A surface made largely of loops and helices, where aromatic and aliphatic side chains lie among polar and charged ones, poses a mixed chemical problem: a binder has to cover the nonpolar groups while finding partners for the polar groups it shields from water. Such a site on a bacterial DUF5615 domain-containing protein was the target for a series of antibody Fv mutants. All structures and effects on binding described here were computed predictions, not measurements.

Target sequence: MRILLDACVPRGLRRSLAGHDVSTAREMGWNKLPDDLLLGNVSYTFDVLVTVDKSMPFQQRLSSRPFGVILLRARTNRLADLLPLVPALLRALGEIKPGEVREVKA

Starting Fv: VH: QVQLVQSGAEVKKPGASVKVSCKAFGYTSSDYNIHWVRQAPGQGLEWVGWIKPSNGNSKYAQKFQGRVTMTRDTSISTAYMELSRLRSDDTAVYYCARHDLTRTPQALDVWGQGTMVTVSS VL: DIQMTQSPSSVSASVGDRVTIACRASQDVYGFLNWYQQRPGKAPQLLIYAADKLESGVPSRFSGSGSGTDFTLTINSLQPEDFATYYCQQSVKLPWTFGGGTKLEIK

Backbone model:
Amino acid sequence: MRILLDACVPRGLRRSLAGHDVSTAREMGWNKLPDDLLLGNVSYTFDVLVTVDKSMPFQQRLSSRPFGVILLRARTNRLADLLPLVPALLRALGEIKPGEVREVKA
Amino acid sequence: QVQLVQSGAEVKKPGASVKVSCKAFGYTSSDYNIHWVRQAPGQGLEWVGWIKPSNGNSKYAQKFQGRVTMTRDTSISTAYMELSRLRSDDTAVYYCARHDLTRTPQALDVWGQGTMVTVSS
Amino acid sequence: DIQMTQSPSSVSASVGDRVTIACRASQDVYGFLNWYQQRPGKAPQLLIYAADKLESGVPSRFSGSGSGTDFTLTINSLQPEDFATYYCQQSVKLPWTFGGGTKLEIK
Repeated sequence: MRILLDACVPRGLRRSLAGHDVSTAREMGWNKLPDDLLLGNVSYTFDVLVTVDKSMPFQQRLSSRPFGVILLRARTNRLADLLPLVPALLRALGEIKPGEVREVKA
Repeated sequence: QVQLVQSGAEVKKPGASVKVSCKAFGYTSSDYNIHWVRQAPGQGLEWVGWIKPSNGNSKYAQKFQGRVTMTRDTSISTAYMELSRLRSDDTAVYYCARHDLTRTPQALDVWGQGTMVTVSS
Repeated sequence: DIQMTQSPSSVSASVGDRVTIACRASQDVYGFLNWYQQRPGKAPQLLIYAADKLESGVPSRFSGSGSGTDFTLTINSLQPEDFATYYCQQSVKLPWTFGGGTKLEIK
């Protein structure tokens, strides 16, 4: 599964997602794109977008897209606060469907 | 060593359809998209559309919507572009080009040799 | 759609000259700007991607620069094999769009 970590997701989370093909928005050169351009580029490149951006859950805007979105919700977006979510994140990655927005929280 | 080889030139009458093939050789990964770009004689380059061969997802430029269909056969590493209801201003060389998903930012790094499609009465 | 405007539409120059080709986007392309060379009767070939990165095998006399909406292709010490048409192209937003081309003629 091809996964994009949004710019606000700590890069270190990648190490916890072994078995998946993980890229970051920064290494794609997408870290400064406005949301509409970012989502357009995700559409033809990736299967799942992982984000911490609570403003991203416009389900009507995402439901027609050919990729799934996983919103990570923790106390902060620091790696130490996101690492406890990894088991649930890995389960969500196995279940996520195109057009679906799924929240993974502490 | 990665190559895209396209089908041969076509001559069509207005109202007909044409289907151009694009076969990938020497390819080691499924991490690419195929874009189709056309060039009318003496003119510039015009994007027609894109297909992701791994899942068949596609998108077309609005001016071709309803007349173009992009498909693929992954068993023979071949992408297709079919353009229907041809008219004389569809006369062009049609290129397929690779968008390597492992490279960032994206570009068209490998091009087919082009297929001349001539539409004449 | 993002419009791409190239200038000049054609240029004649001598071997050894420095040639500059301009490309302007109708909106910010965030550095997603590519340059292609097309020799007569041939398919386009990628020269420069991401505004300023040289594709493998491309001579170092080619360089790209620019940001935002304004970009430049430069050929230092022009060679006879550089006779071709050059296209800029944005890859930030579908549909991907090309400039109108710049035909370079060698005197």

Residues are numbered sequentially along each chain, not by an antibody scheme. Binder residues are labelled heavy or light, and all others belong to the target. Each mutant was made from and compared with the baseline, the best design at that point, initially the starting Fv.

Light V92N altered a CDR-L3 valine whose backbone hydrogen-bonded to target Asn41. The mutant ranked far lower and could not be placed reliably on the target. Asparagine retains the backbone groups needed for that bond, so the contacts did not explain the loss.

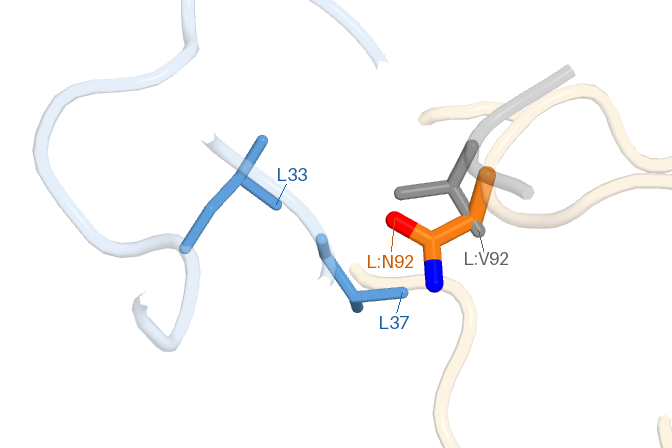
Light V92N, with the old side chain in gray, the new one in orange, and target Leu33 and Leu37 in blue. Only one of the repeated predictions is pictured each time, with dashes for its possible hydrogen bonds; a bond that most other predictions lack is treated as absent in the text.

Heavy N33Y replaced a CDR-H1 asparagine that hydrogen-bonded to the backbone of target Tyr44. Predicted affinity was lower. The tyrosine kept that bond and rested against Tyr44, but heavy Gln106 lost its hydrogen bond to Asn41, suggesting that the larger ring disturbed the fit nearby.

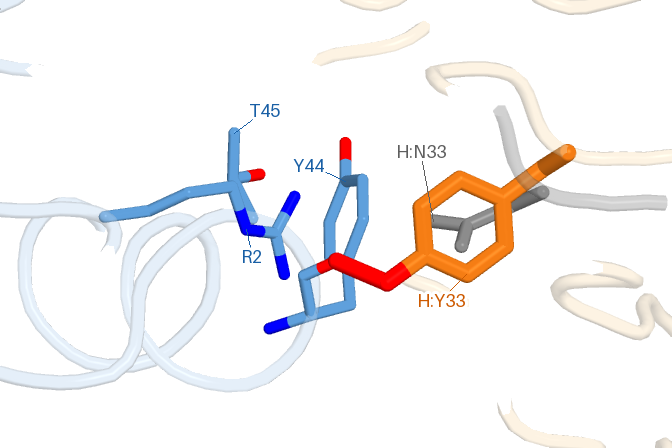
Heavy N33Y with target Arg2, Tyr44 and Thr45.

Light Y30V/F32L changed two CDR-L1 aromatics: the tyrosine lay against target Lys32, Leu33, Pro34 and Leu37, and the phenylalanine against Trp30 and Leu33. This mutant was predicted to bind far more weakly, and its binding mode was uncertain. Smaller aliphatic groups probably covered this largely nonpolar patch poorly, although the two effects could not be separated.

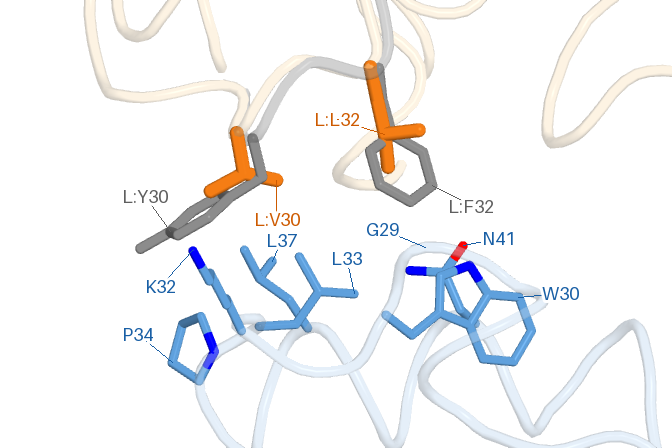
Light Y30V/F32L with target residues including Trp30, Leu33, Pro34 and Leu37.

Heavy T104W/light F32E combined a mutation in CDR-H3, where threonine touched target Met28, with one at the phenylalanine covering Trp30 and Leu33. It ranked far below the baseline and yielded no dependable complex. A carboxylate facing nonpolar residues was a plausible cause, but so was the bulk of the added tryptophan.

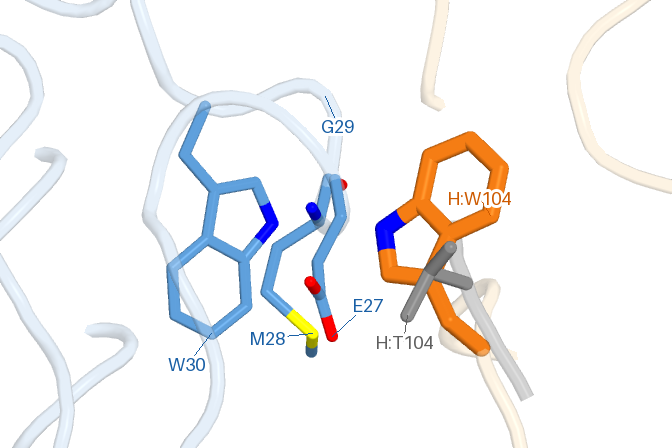
Heavy T104W with target Glu27, Met28, Gly29 and Trp30.

Heavy K52R exchanged a CDR-H2 lysine that only grazed the target loop from Tyr44 to Asp47. The mutation was predicted to improve binding and entered the baseline. Arginine formed a salt bridge with Asp47, probably because its broad guanidinium group reached the carboxylate more readily. Elsewhere, the backbone of heavy Leu101 gained a hydrogen bond to Arg2, while heavy Asp31 lost its salt bridge to that residue.

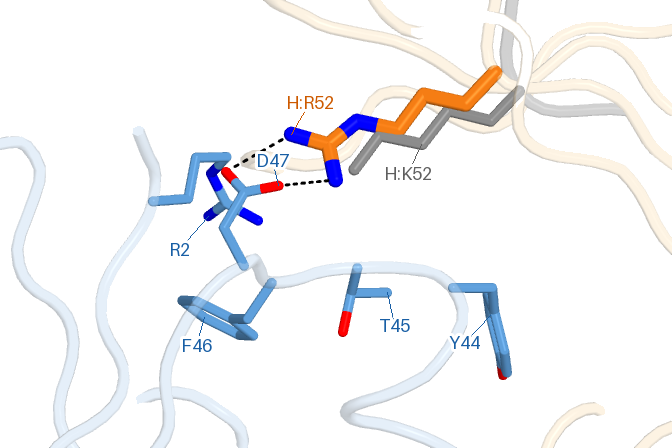
Heavy K52R with target Arg2 and Tyr44 through Asp47.

Light L94N replaced a CDR-L3 leucine lying against target Tyr44. The mutant ranked lower. Asparagine still touched the tyrosine and added a hydrogen bond to it through the backbone, but a polar amide may have been a poorer neighbour for the ring.

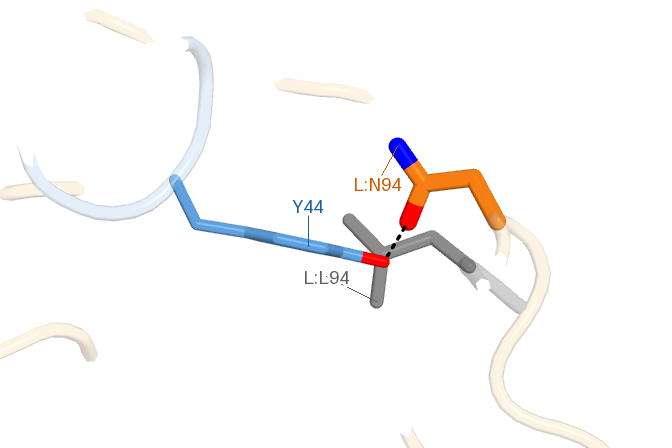
Light L94N with target Tyr44.

Heavy H99W/Q106N altered a CDR-H3 histidine that contacted target Tyr44 and a glutamine that hydrogen-bonded to Asn41. Predicted affinity was higher, and both mutations were carried forward. The tryptophan settled against target Trp30 and Thr45, while the asparagine hydrogen-bonded to Trp30 and Asn41. Heavy Pro105 also met Met28, although light Trp96 lost its hold on Tyr44. Closer engagement around target Trp30 seemed to underlie the gain, which this comparison could assign only to the pair.

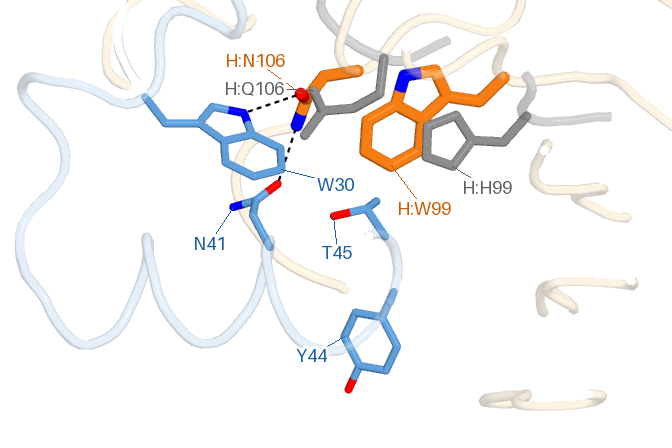
Heavy H99W/Q106N with target Trp30, Asn41, Tyr44 and Thr45.

Heavy W99H/P105A replaced the tryptophan touching target Trp30 and Thr45, together with the proline touching Met28. The pair was predicted to impair binding. Histidine returned to Tyr44, alanine made no consistent contact, and heavy Asn106 lost its bond to Trp30. Renewed contacts between light Trp96 and Tyr44 apparently did not compensate, and either mutation could have been responsible.

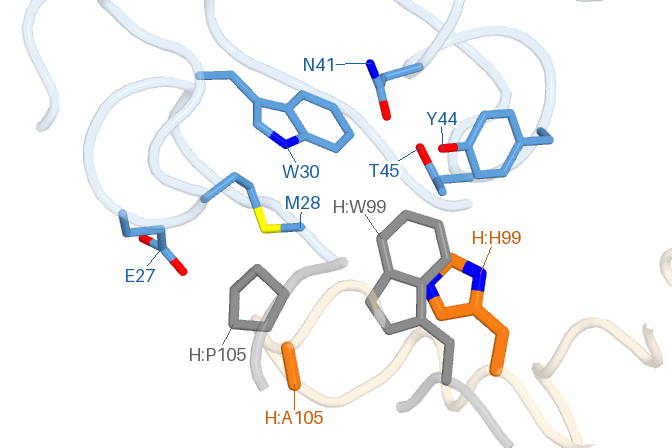
Heavy W99H/P105A with target residues including Met28, Trp30, Tyr44 and Thr45.

Heavy P105M/light L94G changed the proline beside target Met28 and the leucine beside Tyr44. This mutant ranked below the baseline. Methionine merely brushed Met28 and Gly29, and glycine traded packing against Tyr44 for a backbone hydrogen bond. Lost nonpolar contact or greater flexibility in either loop might account for the result.

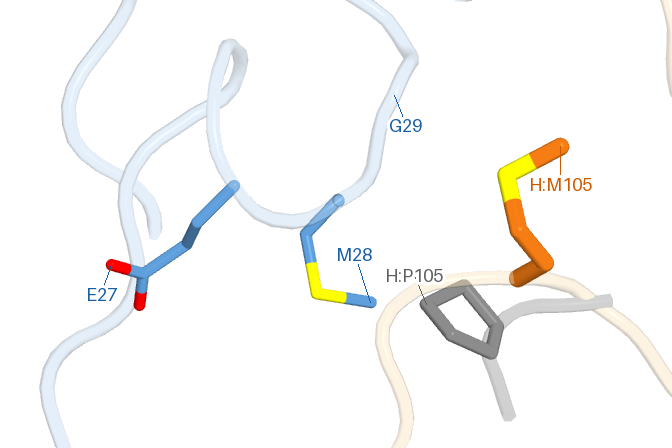
Heavy P105M with target Glu27, Met28 and Gly29.

Heavy W99R changed only the tryptophan that rested on target Trp30 and Thr45. The mutant was predicted to bind more weakly. Arginine touched and hydrogen-bonded to Thr45 but left Trp30, while heavy Asn106 lost its bond to Trp30 and heavy Pro105 its contact with Met28. The flat indole thus appeared to support neighbouring contacts in a way that a flexible, charged chain could not.

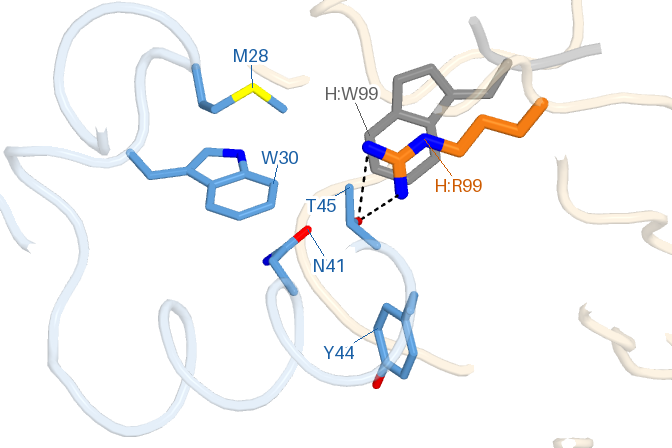
Heavy W99R with target Met28, Trp30, Asn41, Tyr44 and Thr45.

Heavy D31N neutralised a CDR-H1 aspartate that now made only glancing contact with target Arg2. The mutant ranked higher and became the baseline. Asparagine lay against Asp21, and Arg2 gained hydrogen bonds with heavy Asn33 and the backbones of heavy Ser30 and heavy Tyr32, although light Leu94 lost contact with Tyr44. The aspartate had been close to Asp21 in the starting complex, so relief of charge repulsion probably let the loop settle closer.

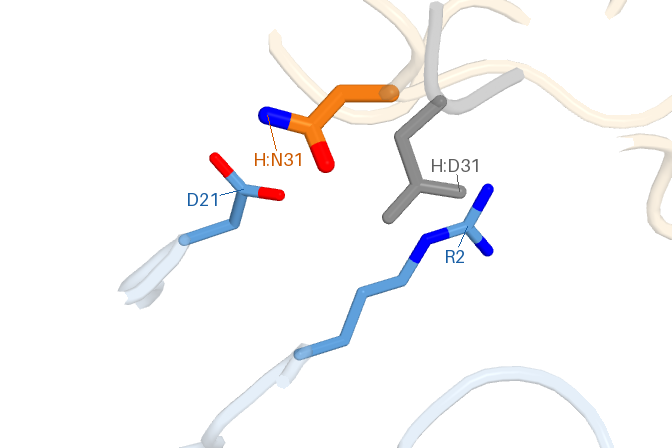
Heavy D31N with target Arg2 and Asp21.

Heavy Y32E replaced the adjacent tyrosine, whose backbone hydrogen-bonded to target Arg2. Predicted affinity was essentially unchanged, and the baseline was retained. Glutamate preserved the bond, as might be expected of a main-chain interaction, and formed no salt bridge with the arginine.

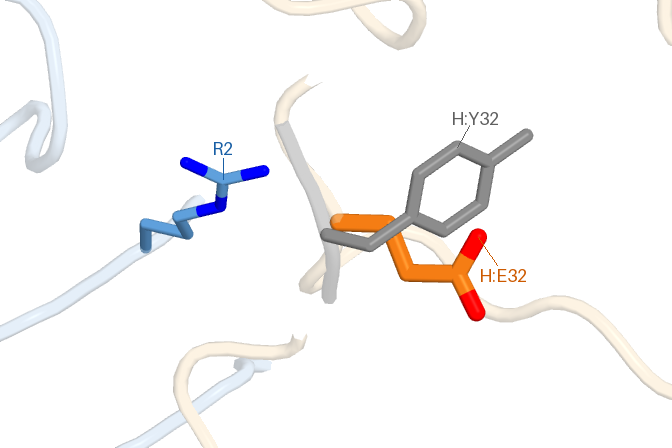
Heavy Y32E with target Arg2.

Heavy W99T substituted the tryptophan that, in this baseline, contacted target Met28, Trp30 and Thr45. Predicted affinity fell. Threonine made no lasting contact, and CDR-H1 lost its backbone bonds to Arg2 and its contact with Asp21. The short side chain presumably could not fill the space occupied by the indole, with consequences beyond its own loop.

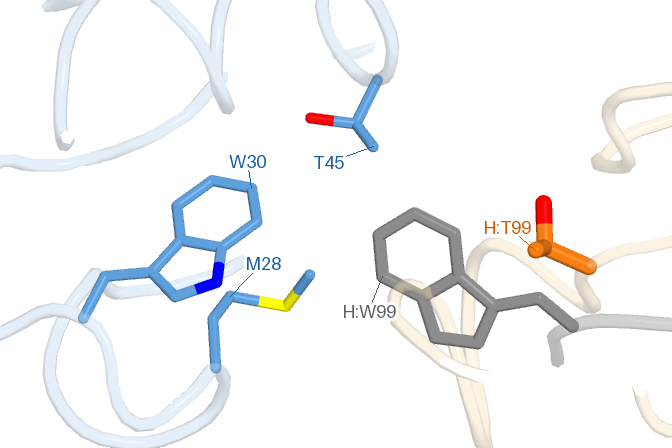
Heavy W99T with target Met28, Trp30 and Thr45.

Heavy N31F put an aromatic ring in place of the asparagine beside target Asp21. The mutant ranked about level with the baseline and was not carried forward. Phenylalanine spread across Arg2, Asp21, Val22 and Phe46, while heavy Leu101 lost contact with Arg2. That two such different neutral residues fared alike suggested that the absence of negative charge mattered more here than contact area.

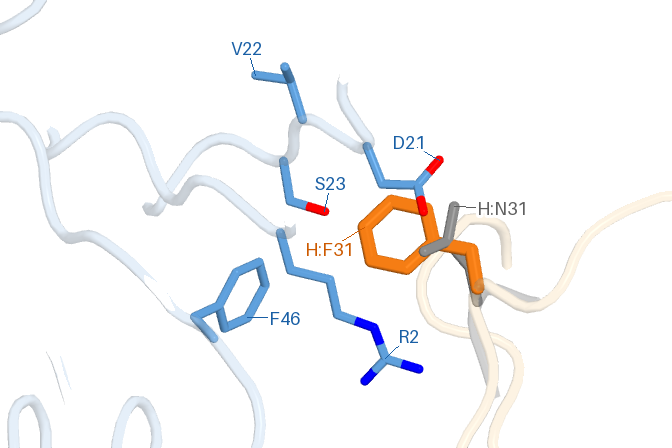
Heavy N31F with target Arg2, Asp21, Val22, Ser23 and Phe46.

Heavy N106Q lengthened the CDR-H3 side chain that hydrogen-bonded to target Trp30 and Asn41. This mutation was predicted to impair binding. Glutamine kept those partners, but heavy Trp99 lost contact with Trp30, heavy Pro105 with Met28, and heavy Asn57 with Tyr44. The extra methylene probably held the surrounding residues away from the surface.

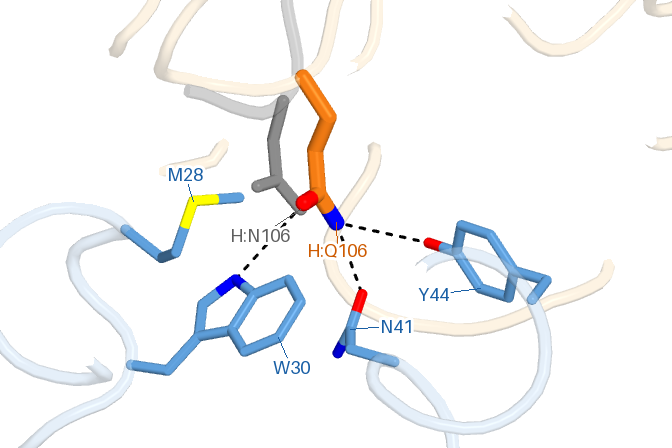
Heavy N106Q with target Met28, Trp30, Asn41 and Tyr44.

Heavy L101A shortened a CDR-H3 leucine nestled against target Arg2, Thr45 and Phe46. The mutant ranked lower. Alanine reached only Thr45, and CDR-H1 lost its backbone bonds to Arg2 and its contact with Asp21. The leucine may therefore have positioned Arg2 as well as covering nonpolar surface.

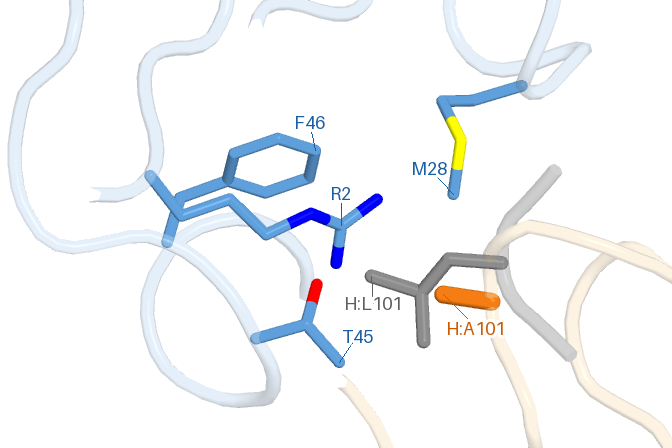
Heavy L101A with target Arg2, Met28, Thr45 and Phe46.

Heavy Y32F removed the hydroxyl from the CDR-H1 tyrosine whose main chain engaged target Arg2. Predicted binding was about the same, so the baseline stood. The backbone bond persisted, as it had with glutamate, implying that the side chain contributed little.

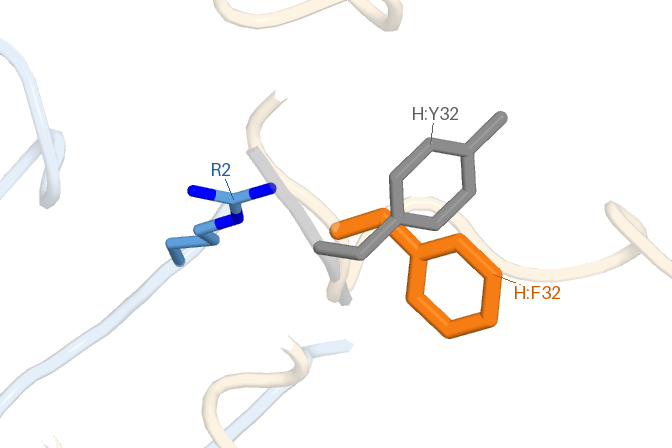
Heavy Y32F with target Arg2.

The best design overall carried heavy D31N/K52R/H99W/Q106N with an unchanged light chain. It ranked far higher than the starting Fv, and its interface was predicted with confidence.

Final Fv: VH: QVQLVQSGAEVKKPGASVKVSCKAFGYTSSNYNIHWVRQAPGQGLEWVGWIRPSNGNSKYAQKFQGRVTMTRDTSISTAYMELSRLRSDDTAVYYCARWDLTRTPNALDVWGQGTMVTVSS VL: DIQMTQSPSSVSASVGDRVTIACRASQDVYGFLNWYQQRPGKAPQLLIYAADKLESGVPSRFSGSGSGTDFTLTINSLQPEDFATYYCQQSVKLPWTFGGGTKLEIK

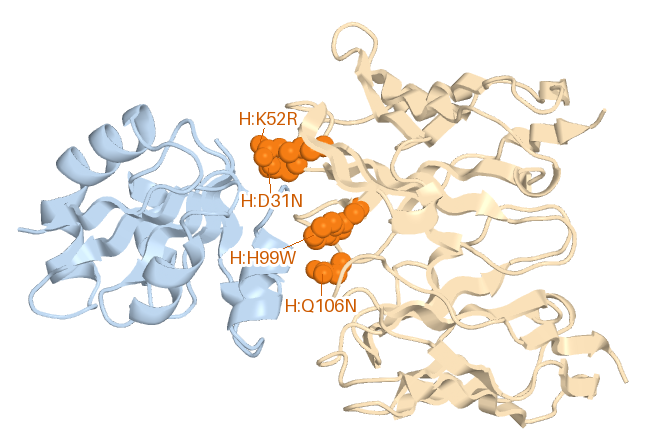
The whole final complex, with the target in pale blue, the binder in pale orange, and side chains differing from the start as orange spheres.

Taken together, the predictions favored a CDR-H3 fitted closely around target Met28, Trp30 and Thr45, with tryptophan at heavy 99, the short amide of asparagine at heavy 106 bridging Trp30 and Asn41, and leucine at heavy 101 reaching Arg2 and Phe46. At the charged part of the site they favored arginine at heavy 52, opposite Asp47, and a neutral residue at heavy 31, beside Asp21, whereas heavy 32 tolerated varied side chains. They also supported keeping heavy Asn33, light Val92 and light Leu94 and, on the weaker evidence of paired mutations, heavy Pro105 and the aromatic rings at light 30 and 32. The changes to avoid were smaller or charged replacements for the CDR-H3 packing residues, asparagine at light 92 or 94, and added bulk at heavy 33 or 106. A new hydrogen bond did not raise predicted affinity in the mutants that gave up a well-fitted nonpolar side chain to obtain it.